Q: The target is an SH3 domain-containing protein from Actinomycetota. Its sequence: MDPRGAAGGNHVLTCRIIHDHVASYPDAPVFSAGEELTVESRETVWEGWVWCVNREGRGAWVPEGFVTRRGGVCTALRDYDSSELNVRAGDVVEVHEEAAGWLWCRDREGRWGWIPAFCTERREA

The starting minibinder: MFFRFKNKVLQEIFFKLLTKYMQLHSRLHIAEQSGGDEEEEERIEEEIKKIKKLIKELLELDKKQ

Structure prediction before any mutation:
């Protein structure tokens, strides 16, 4: 993941929220690197997310590049927190990562979560 | 951001629908794991059907262009 490259760059990108986003998933699972997952839905594969369920039955949308499939076994390639962030229009958030149309952000209270990129005023590079 | 449509309004509508679908899918999974609220599961399933139909219609409109 390298949203802007390394040459003389700033360490934190911020965006202004232009549409509210409400998390609808209050107890979002966290998957660990190496955890075995089942990929149960491919309906958003052209959008870069897959639905994954762990052995405890906890399911979450996961960026396709964060998992691998080897002979029917799907494995998390990294630690992954599926939490969404509640935001309102006018908020400013730090943007730390982008995956398939969503942004991993931190608000001014230190809370982390994914928000859809269309909710933000994005700067094109 | 993944582009499906040249028209920016249609593109925004598509991503809003897709976001709603993803969230409803997550809510349905939680409801099914809880097992106690069949009416909530049915309501979510109906919303998912409506969203999927709208996404399909939007994609078909794009093909006609």
């Amino acid at each position: 993941m390298d949203p802007r490259g390394a040459a003389g760059g700033n360490h934190v990108l911020t965006c202004r929220i232009i549409h509210d986003h409400v998390a609808s998933y209050p107890d979002a699972p966290v998957f660990s690197a190496g955890e075995e997952l089942t990929v149960e839905s491919r309906e958003t594969v052209w959008e870069g997310w897959v639905w994954c369920v762990n052995r405890e039955g906890r399911g979450a949308w996961v960026p396709e590049g964060f998992v691998t499939r080897r002979g029917g076994v799907c494995t998390a390639l990294r630690d992954y927190d599926s939490s969404e962030l509640n935001v309102r229009a006018g908020d400013v958030v730090e943007v730390h990562e982008e995956a398939a149309g969503w942004l991993w952000c931190r608000d001014r209270e230190g809370r982390w979560g994914w928000i859809p990129a269309f909710c933000t005023e994005r700067r094109e590079a | 951001m993944f582009f499906r449509f040249k028209n920016k309004v249609l593109q925004e509508i598509f991503f809003k629908l897709l976001t709603k679908y993803m969230q409803l899918h997550s809510r349905l999974h939680i409801a099914e794991q809880s097992g106690g609220d069949e009416e909530e599961e049915e309501r979510i399933e109906e919303e998912i059907k409506k969203i999927k139909k709208l996404i399909k219609e939007l994609l078909e409109l794009d093909k006609k262009q």

A: All structures and outcomes here are computed, and none has been tested by experiment.

Q: The binder's I30 rests on target Y25. Does I30Q make a better or worse predicted binder?

A: Neither; it stays comparable. Glutamine also lies against Y25, so this contact apparently doesn't require a hydrophobic residue. I30 stays.

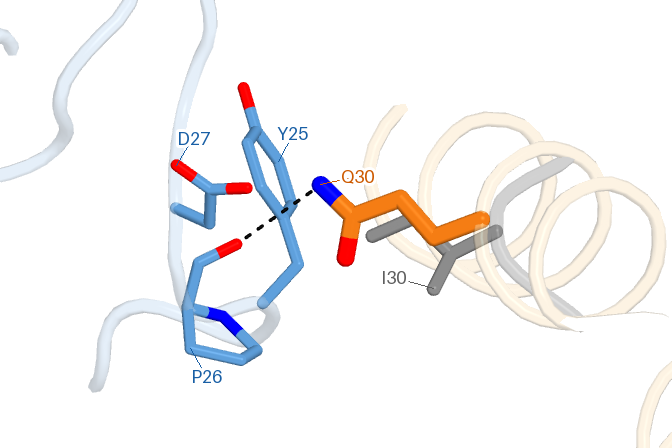
I30Q beside target Y25, P26 and D27, with the old side chain gray, the new one orange and target residues blue. These views use one predicted model apiece and draw its polar contacts as dashes; the discussion ignores those that don't recur across predictions.

Q: Binder Y21 packs against target W61. How does Y21V rate for predicted binding?

A: Neutral, most likely, so it isn't kept. Valine touches target V45 instead, and binder M22 reaches target W46, but binder T19 and H25 lose contacts. The changes may cancel out.

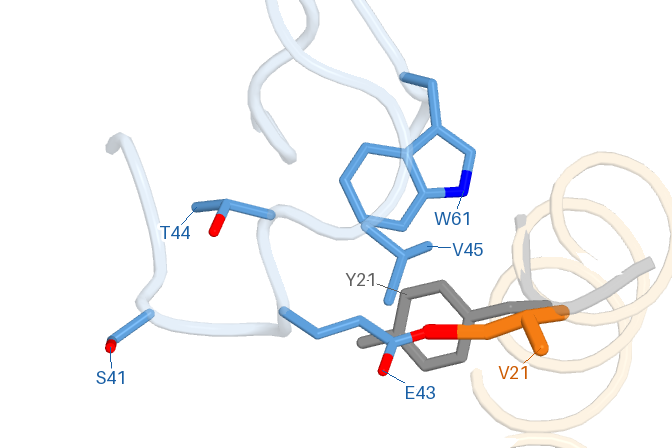
Y21V near target V45 and W61.

Q: Binder E12 grazes target H19, while Q23 hydrogen-bonds to target H21, V22 and E84. Binder S26 and I30 touch target Y25. Do E12L, Q23S, S26K and I30V together reduce predicted binding?

A: Yes, sharply. The binder shifts, S23 trades those hydrogen bonds for one to target S24's backbone, and V30 has no steady contact. L12 finds target F118, but binder K16 and T19 leave it. No single mutation can be blamed.

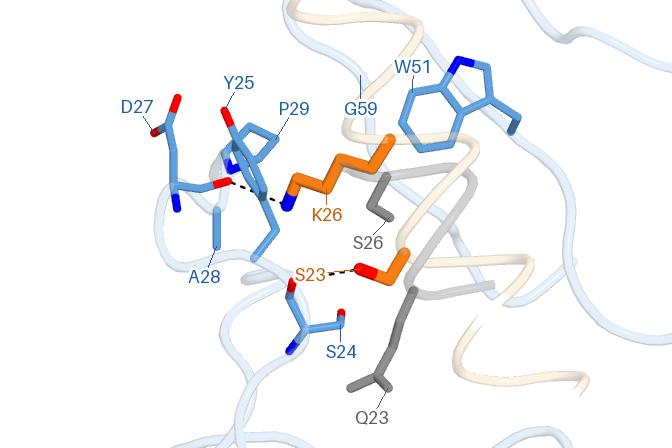
S26K and Q23S near target S24, Y25, D27 and W51.

Q: Back at binder Y21, against target W61, does Y21L strengthen predicted binding?

A: Yes, and this mutant becomes the running best. Leucine packs on target V45, binder M22 gains V45 and W46, and binder F15 gains W46. Leucine may fill this hydrophobic patch better than the shorter valine while letting its neighbors settle in.

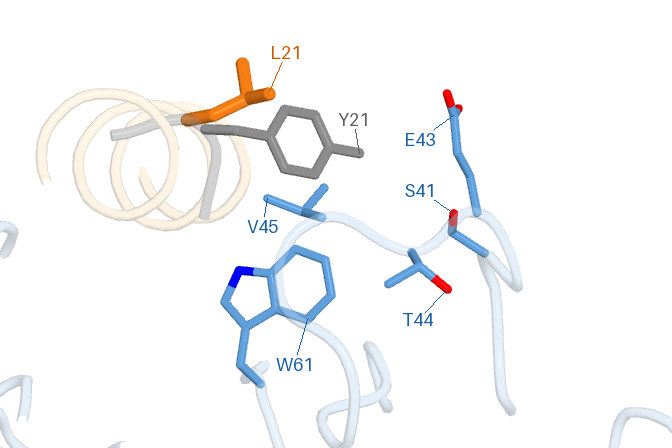
Y21L near target V45 and W61.

Q: Binder F15 now touches target W46 and F118. Would one expect F15Q to bind less well than the running best?

A: Yes, much weaker binding is expected. Glutamine keeps F118 but loses W46. A polar amide is probably a poor bridge between two aromatic rings.

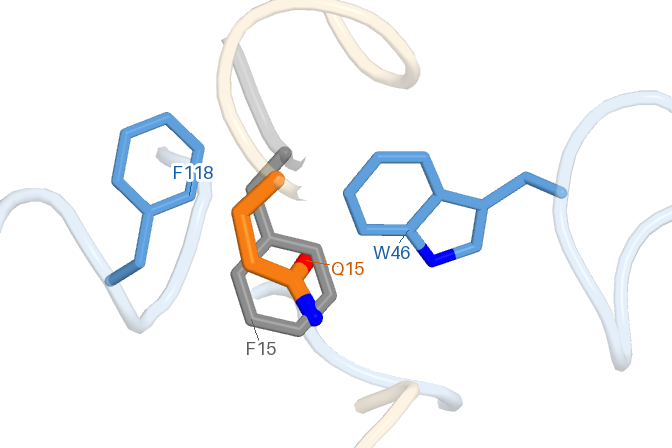
F15Q with target W46 and F118.

Q: Binder F2 lies on target W46 and E47, and L21 on target V45. Binder R27 and Q33 only brush the target. Tell me whether F2M, L21M, R27T and Q33T affect predicted binding.

A: They seem to: it weakens greatly. M2 moves to target A100 and G101, and although M21 keeps V45, binder M22 loses it. Thinner packing around V45 and W46 may be responsible.

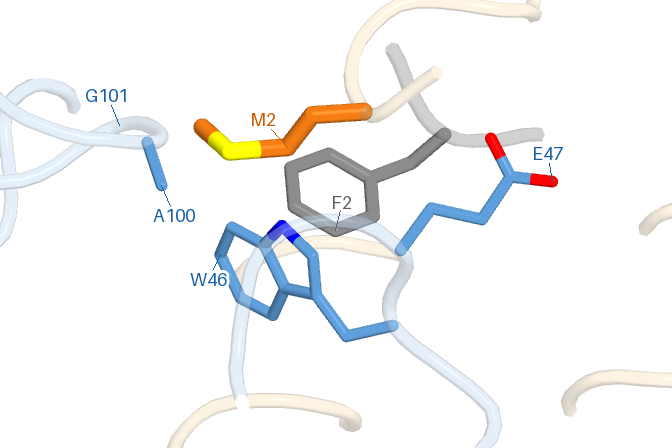
F2M near target W46, E47, A100 and G101.

Q: Binder S26 sits against target W51. Is the S26T mutant predicted to be better or worse?

A: About the same, so serine stays. Threonine, with its extra methyl, touches target Y25 as well as W51, to no clear benefit.

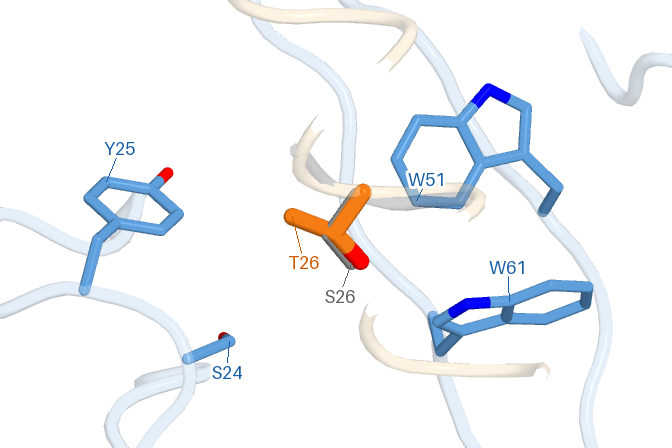
S26T near target Y25 and W51.

Q: Binder F2 and F15 share target W46, E12 hydrogen-bonds to target H19, and R27 skims target S24. Rate F2W, E12Q, F15I and R27K together.

A: Harmful to predicted binding, most likely. Yet W2 and I15 still touch W46, and Q12 still bonds to H19. The contacts don't explain the decline.

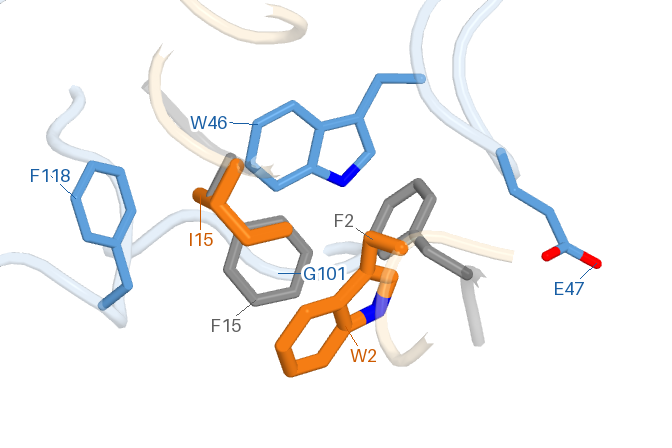
F2W and F15I near target W46, G101 and F118.

Q: Binder M22 nestles among target W46, W49, W61 and W102. Binder Q23 bonds to target V22 and E84, F2 touches target W46, and I30 target Y25. Do F2L, M22Q, Q23M and I30E reduce predicted binding?

A: Yes, drastically, with no reliable docked arrangement. Putting an amide among tryptophans while removing Q23's hydrogen-bonding group could be costly, though neither change is isolated.

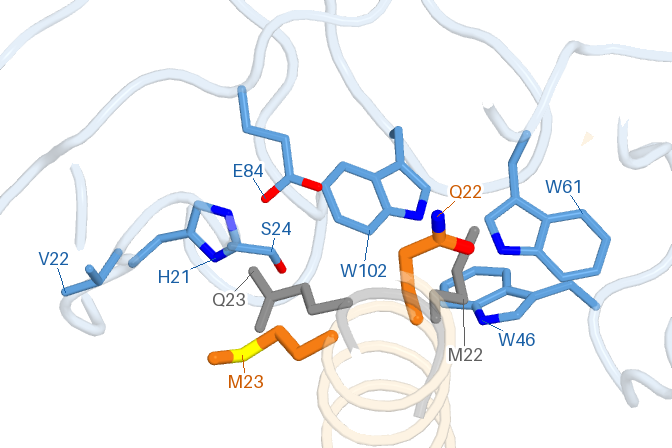
M22Q and Q23M near target E84, W46, W61 and W102.

Q: Binder Q23 bonds to target E84 and the backbone of target V22. Does Q23H alone strengthen predicted binding?

A: No, it gets weaker. Histidine keeps the E84 bond and packs on target S24 and Y25, but loses the V22 bond, perhaps because its ring is less adaptable than glutamine.

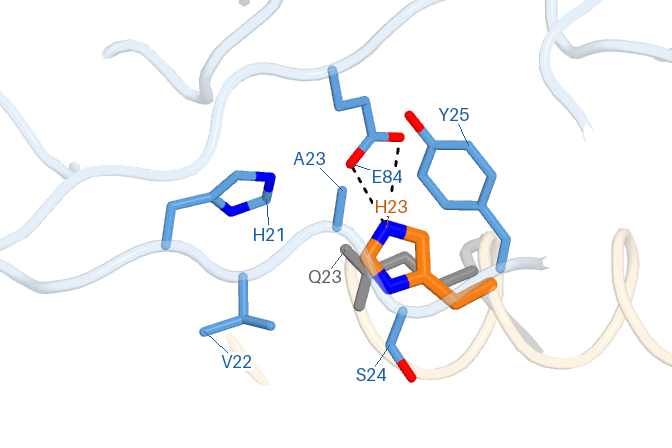
Q23H near target V22, S24, Y25 and E84.

Q: Binder M1 grazes target E47, F15 spans target W46 and F118, Q23 bonds to target V22 and E84, and I30 meets target Y25. Would one expect weaker binding from M1I, F15N, Q23N and I30F?

A: Yes, far weaker binding is expected, and the binder finds no dependable placement. A polar residue at 15 is a plausible culprit, given F15Q.

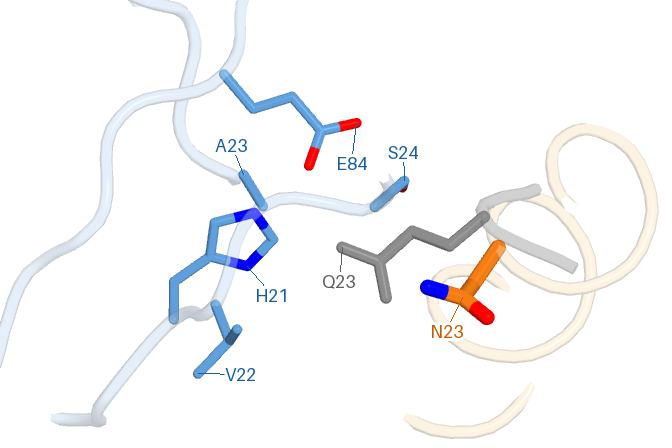
Q23N near target H21, V22, S24 and E84.

Q: Binder F2, F15 and L18 all contact target W46, and Q23 bonds to target V22 and E84. Do F2K, F15M, L18A and Q23H affect predicted binding?

A: They don't appear to, and aren't kept. M15 still spans target W46 and F118, and H23 bonds to E84. K2 makes a backbone hydrogen bond with target V45, which binder A18, L21 and M22 no longer touch. New contacts from the binder's N-terminus may offset those losses.

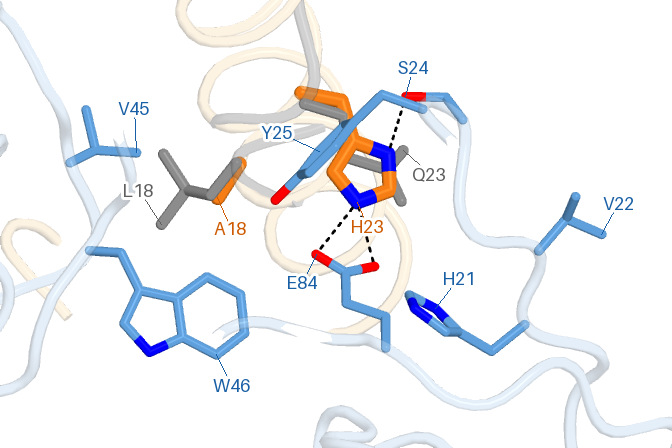
Q23H and L18A near target S24, E84, V45 and W46.

Q: Binder T19 touches target W102, Q23 bonds to target V22 and E84, and S26 meets target W51. Binder H29 packs on target W51 and V53 and bonds to the G57 and G59 backbones. Do T19V, Q23H, S26T and H29Y make a better or worse predicted binder?

A: A better one, and all four enter the running best. V19 contacts target W46, W102 and P116. Y29 keeps W51, V53 and the G57 bond, and lies over both glycines. H23 holds E84, and T26 adds target Y25. Since Q23H alone hurt and S26T was neutral, the added packing at 19 or 29 is the likelier source, though neither is tested alone.

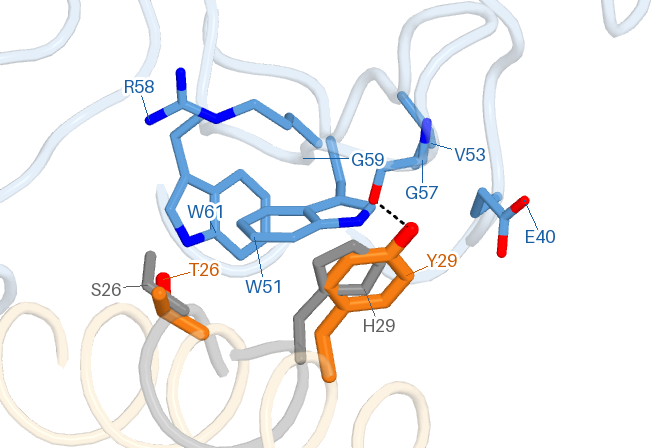
H29Y and S26T near target W51, V53, G57 and G59.

Q: Binder E12 bonds to target H19 and forms a salt bridge with target R123. Binder K16 touches target F118, M22 sits among the target's tryptophans, and Y29 covers target G57 and G59. Rate E12Q, K16T, M22F and Y29H.

A: Very harmful to predicted binding, most likely. Uncharged Q12 loses the salt bridge, T16 leaves F118, F22 lacks the backbone bond to target W61, and H29 turns toward target R42. These losses probably add up.

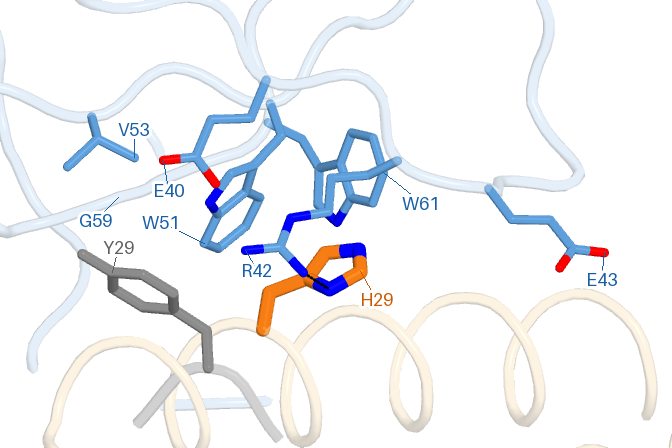
Y29H near target R42, W51, V53 and W61.

Q: Binder F15 still spans target W46 and F118. Does F15Q reduce predicted binding in this running best?

A: Yes, it does. Again only F118 remains in contact, supporting the idea that bridging both rings matters.

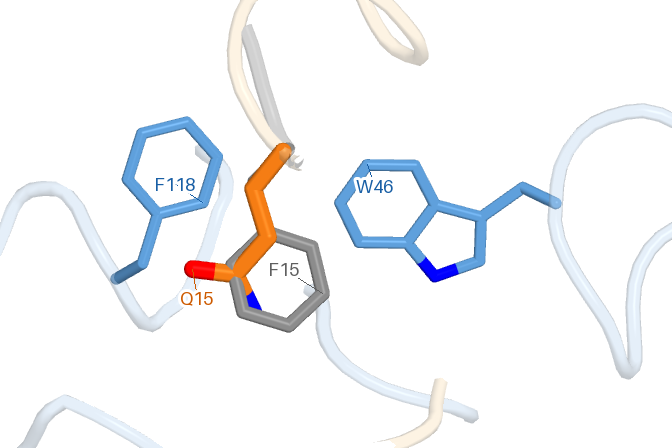
F15Q beside target W46 and F118.

Q: Binder H25 packs against target W51 and W61. Does H25S strengthen predicted binding?

A: No, it gets weaker. Serine hydrogen-bonds to target R42 but leaves both tryptophans. The polar contact apparently can't replace the ring's packing.

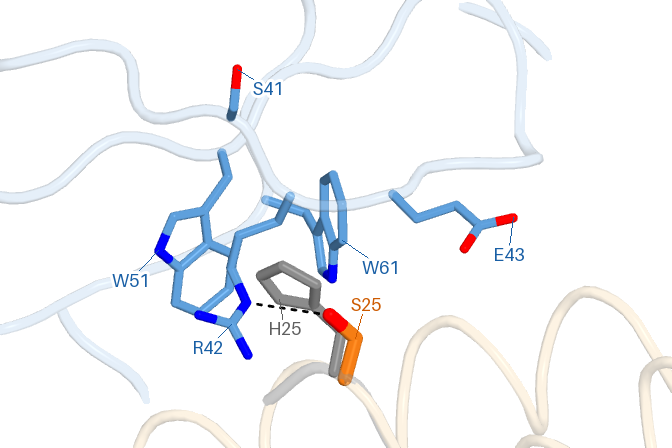
H25S near target R42, W51 and W61.

Q: Binder K8 lies near the like-charged target R123, K16 on target F118 and V19 on target W102, while Y29 bonds to target G57. Would one expect weaker binding from K8I, K16L, V19P and Y29F?

A: Yes, much weaker binding is expected, with no convincing complex. Proline may disrupt the binder's first helix, and phenylalanine lacks tyrosine's hydroxyl, but their effects can't be separated.

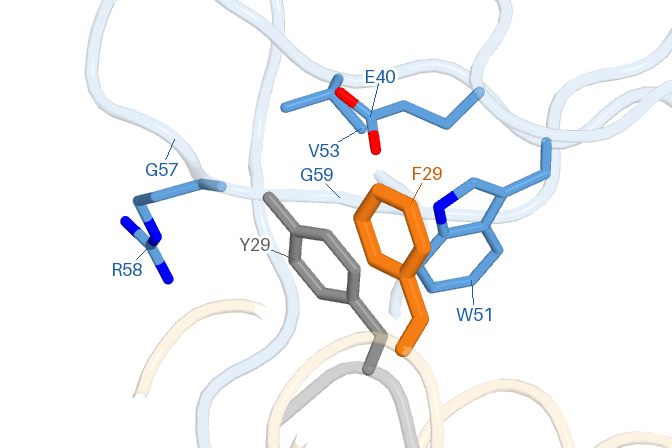
Y29F, overlaid on the earlier design's pose, near target W51, V53, G57 and G59.

Q: Binder F15, V19 and L21 contact the target's hydrophobic surface, including F118, W102 and V45, and H23 bonds to target E84. Tell me whether F15K, V19R, L21I and H23M affect predicted binding.

A: They seem to: it falls steeply, and no trustworthy binding position emerges. Burying charges at 15 and 19 would plausibly be expensive.

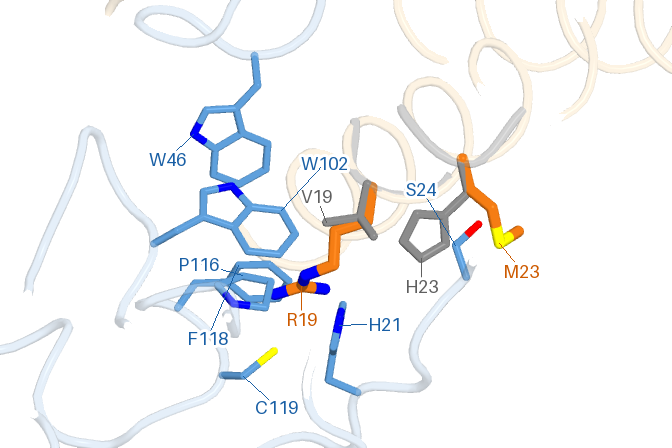
V19R and H23M, overlaid on the earlier design's pose, near target S24, W46, W102 and P116.

Q: Binder L21 rests on target V45. Does L21F make a better or worse predicted binder?

A: A worse one. Phenylalanine packs on target W61 instead, as the original tyrosine did, and binder E12 loses target H19. An aromatic ring here seems to seat the helix less well.

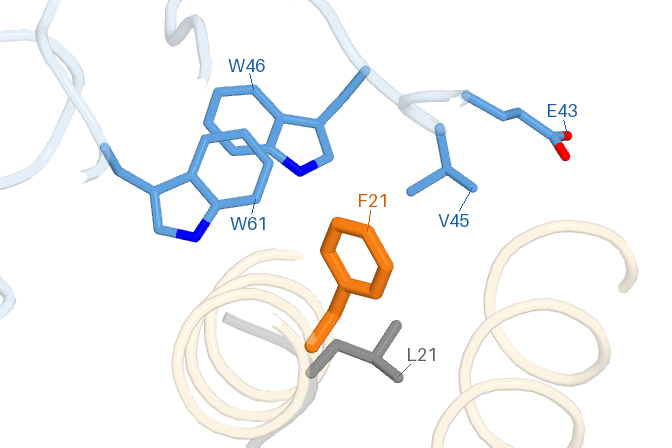
L21F near target V45 and W61.

Q: Which design is best overall?

A: The one carrying T19V, Y21L, Q23H, S26T and H29Y, with a confidently modelled interface and far better predicted binding than the start: MFFRFKNKVLQEIFFKLLVKLMHLHTRLYIAEQSGGDEEEEERIEEEIKKIKKLIKELLELDKKQ

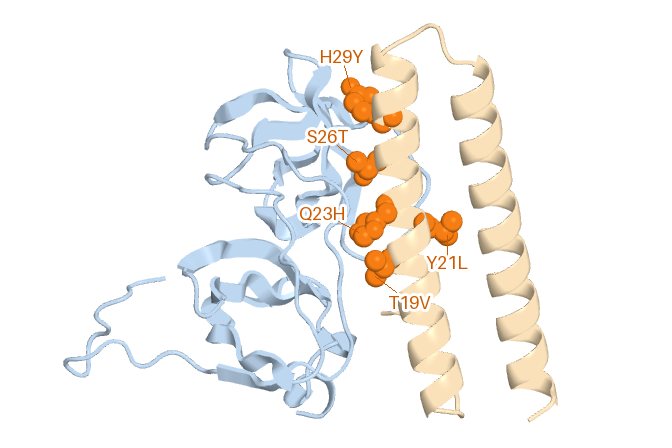
The final complex, with the target pale blue, the binder pale orange and side chains that differ from the start as orange spheres.

Q: What does this target want from a binder?

A: The predictions favor a helix that covers its aromatic surface. On the binder, that means phenylalanine, or possibly methionine, at 15 to bridge target W46 and F118, leucine at 21 against target V45, and a ring such as histidine at 25 against target W51 and W61.

With evidence only from combined mutations, they also favor methionine at 22 among the target's tryptophans, valine at 19 by target W102 and P116, and tyrosine at 29 over target G57 and G59. Polar support comes from glutamate at 12, facing target H19 and R123, and a hydrogen-bond donor at 23, facing target E84, where glutamine beats histidine as a lone change. Positions 26 and 30 tolerate the modest single swaps tried.

The predictions disfavor polar residues at 15, aromatics at 21 and shrinking 25 to serine, and probably also proline or a charge at 19.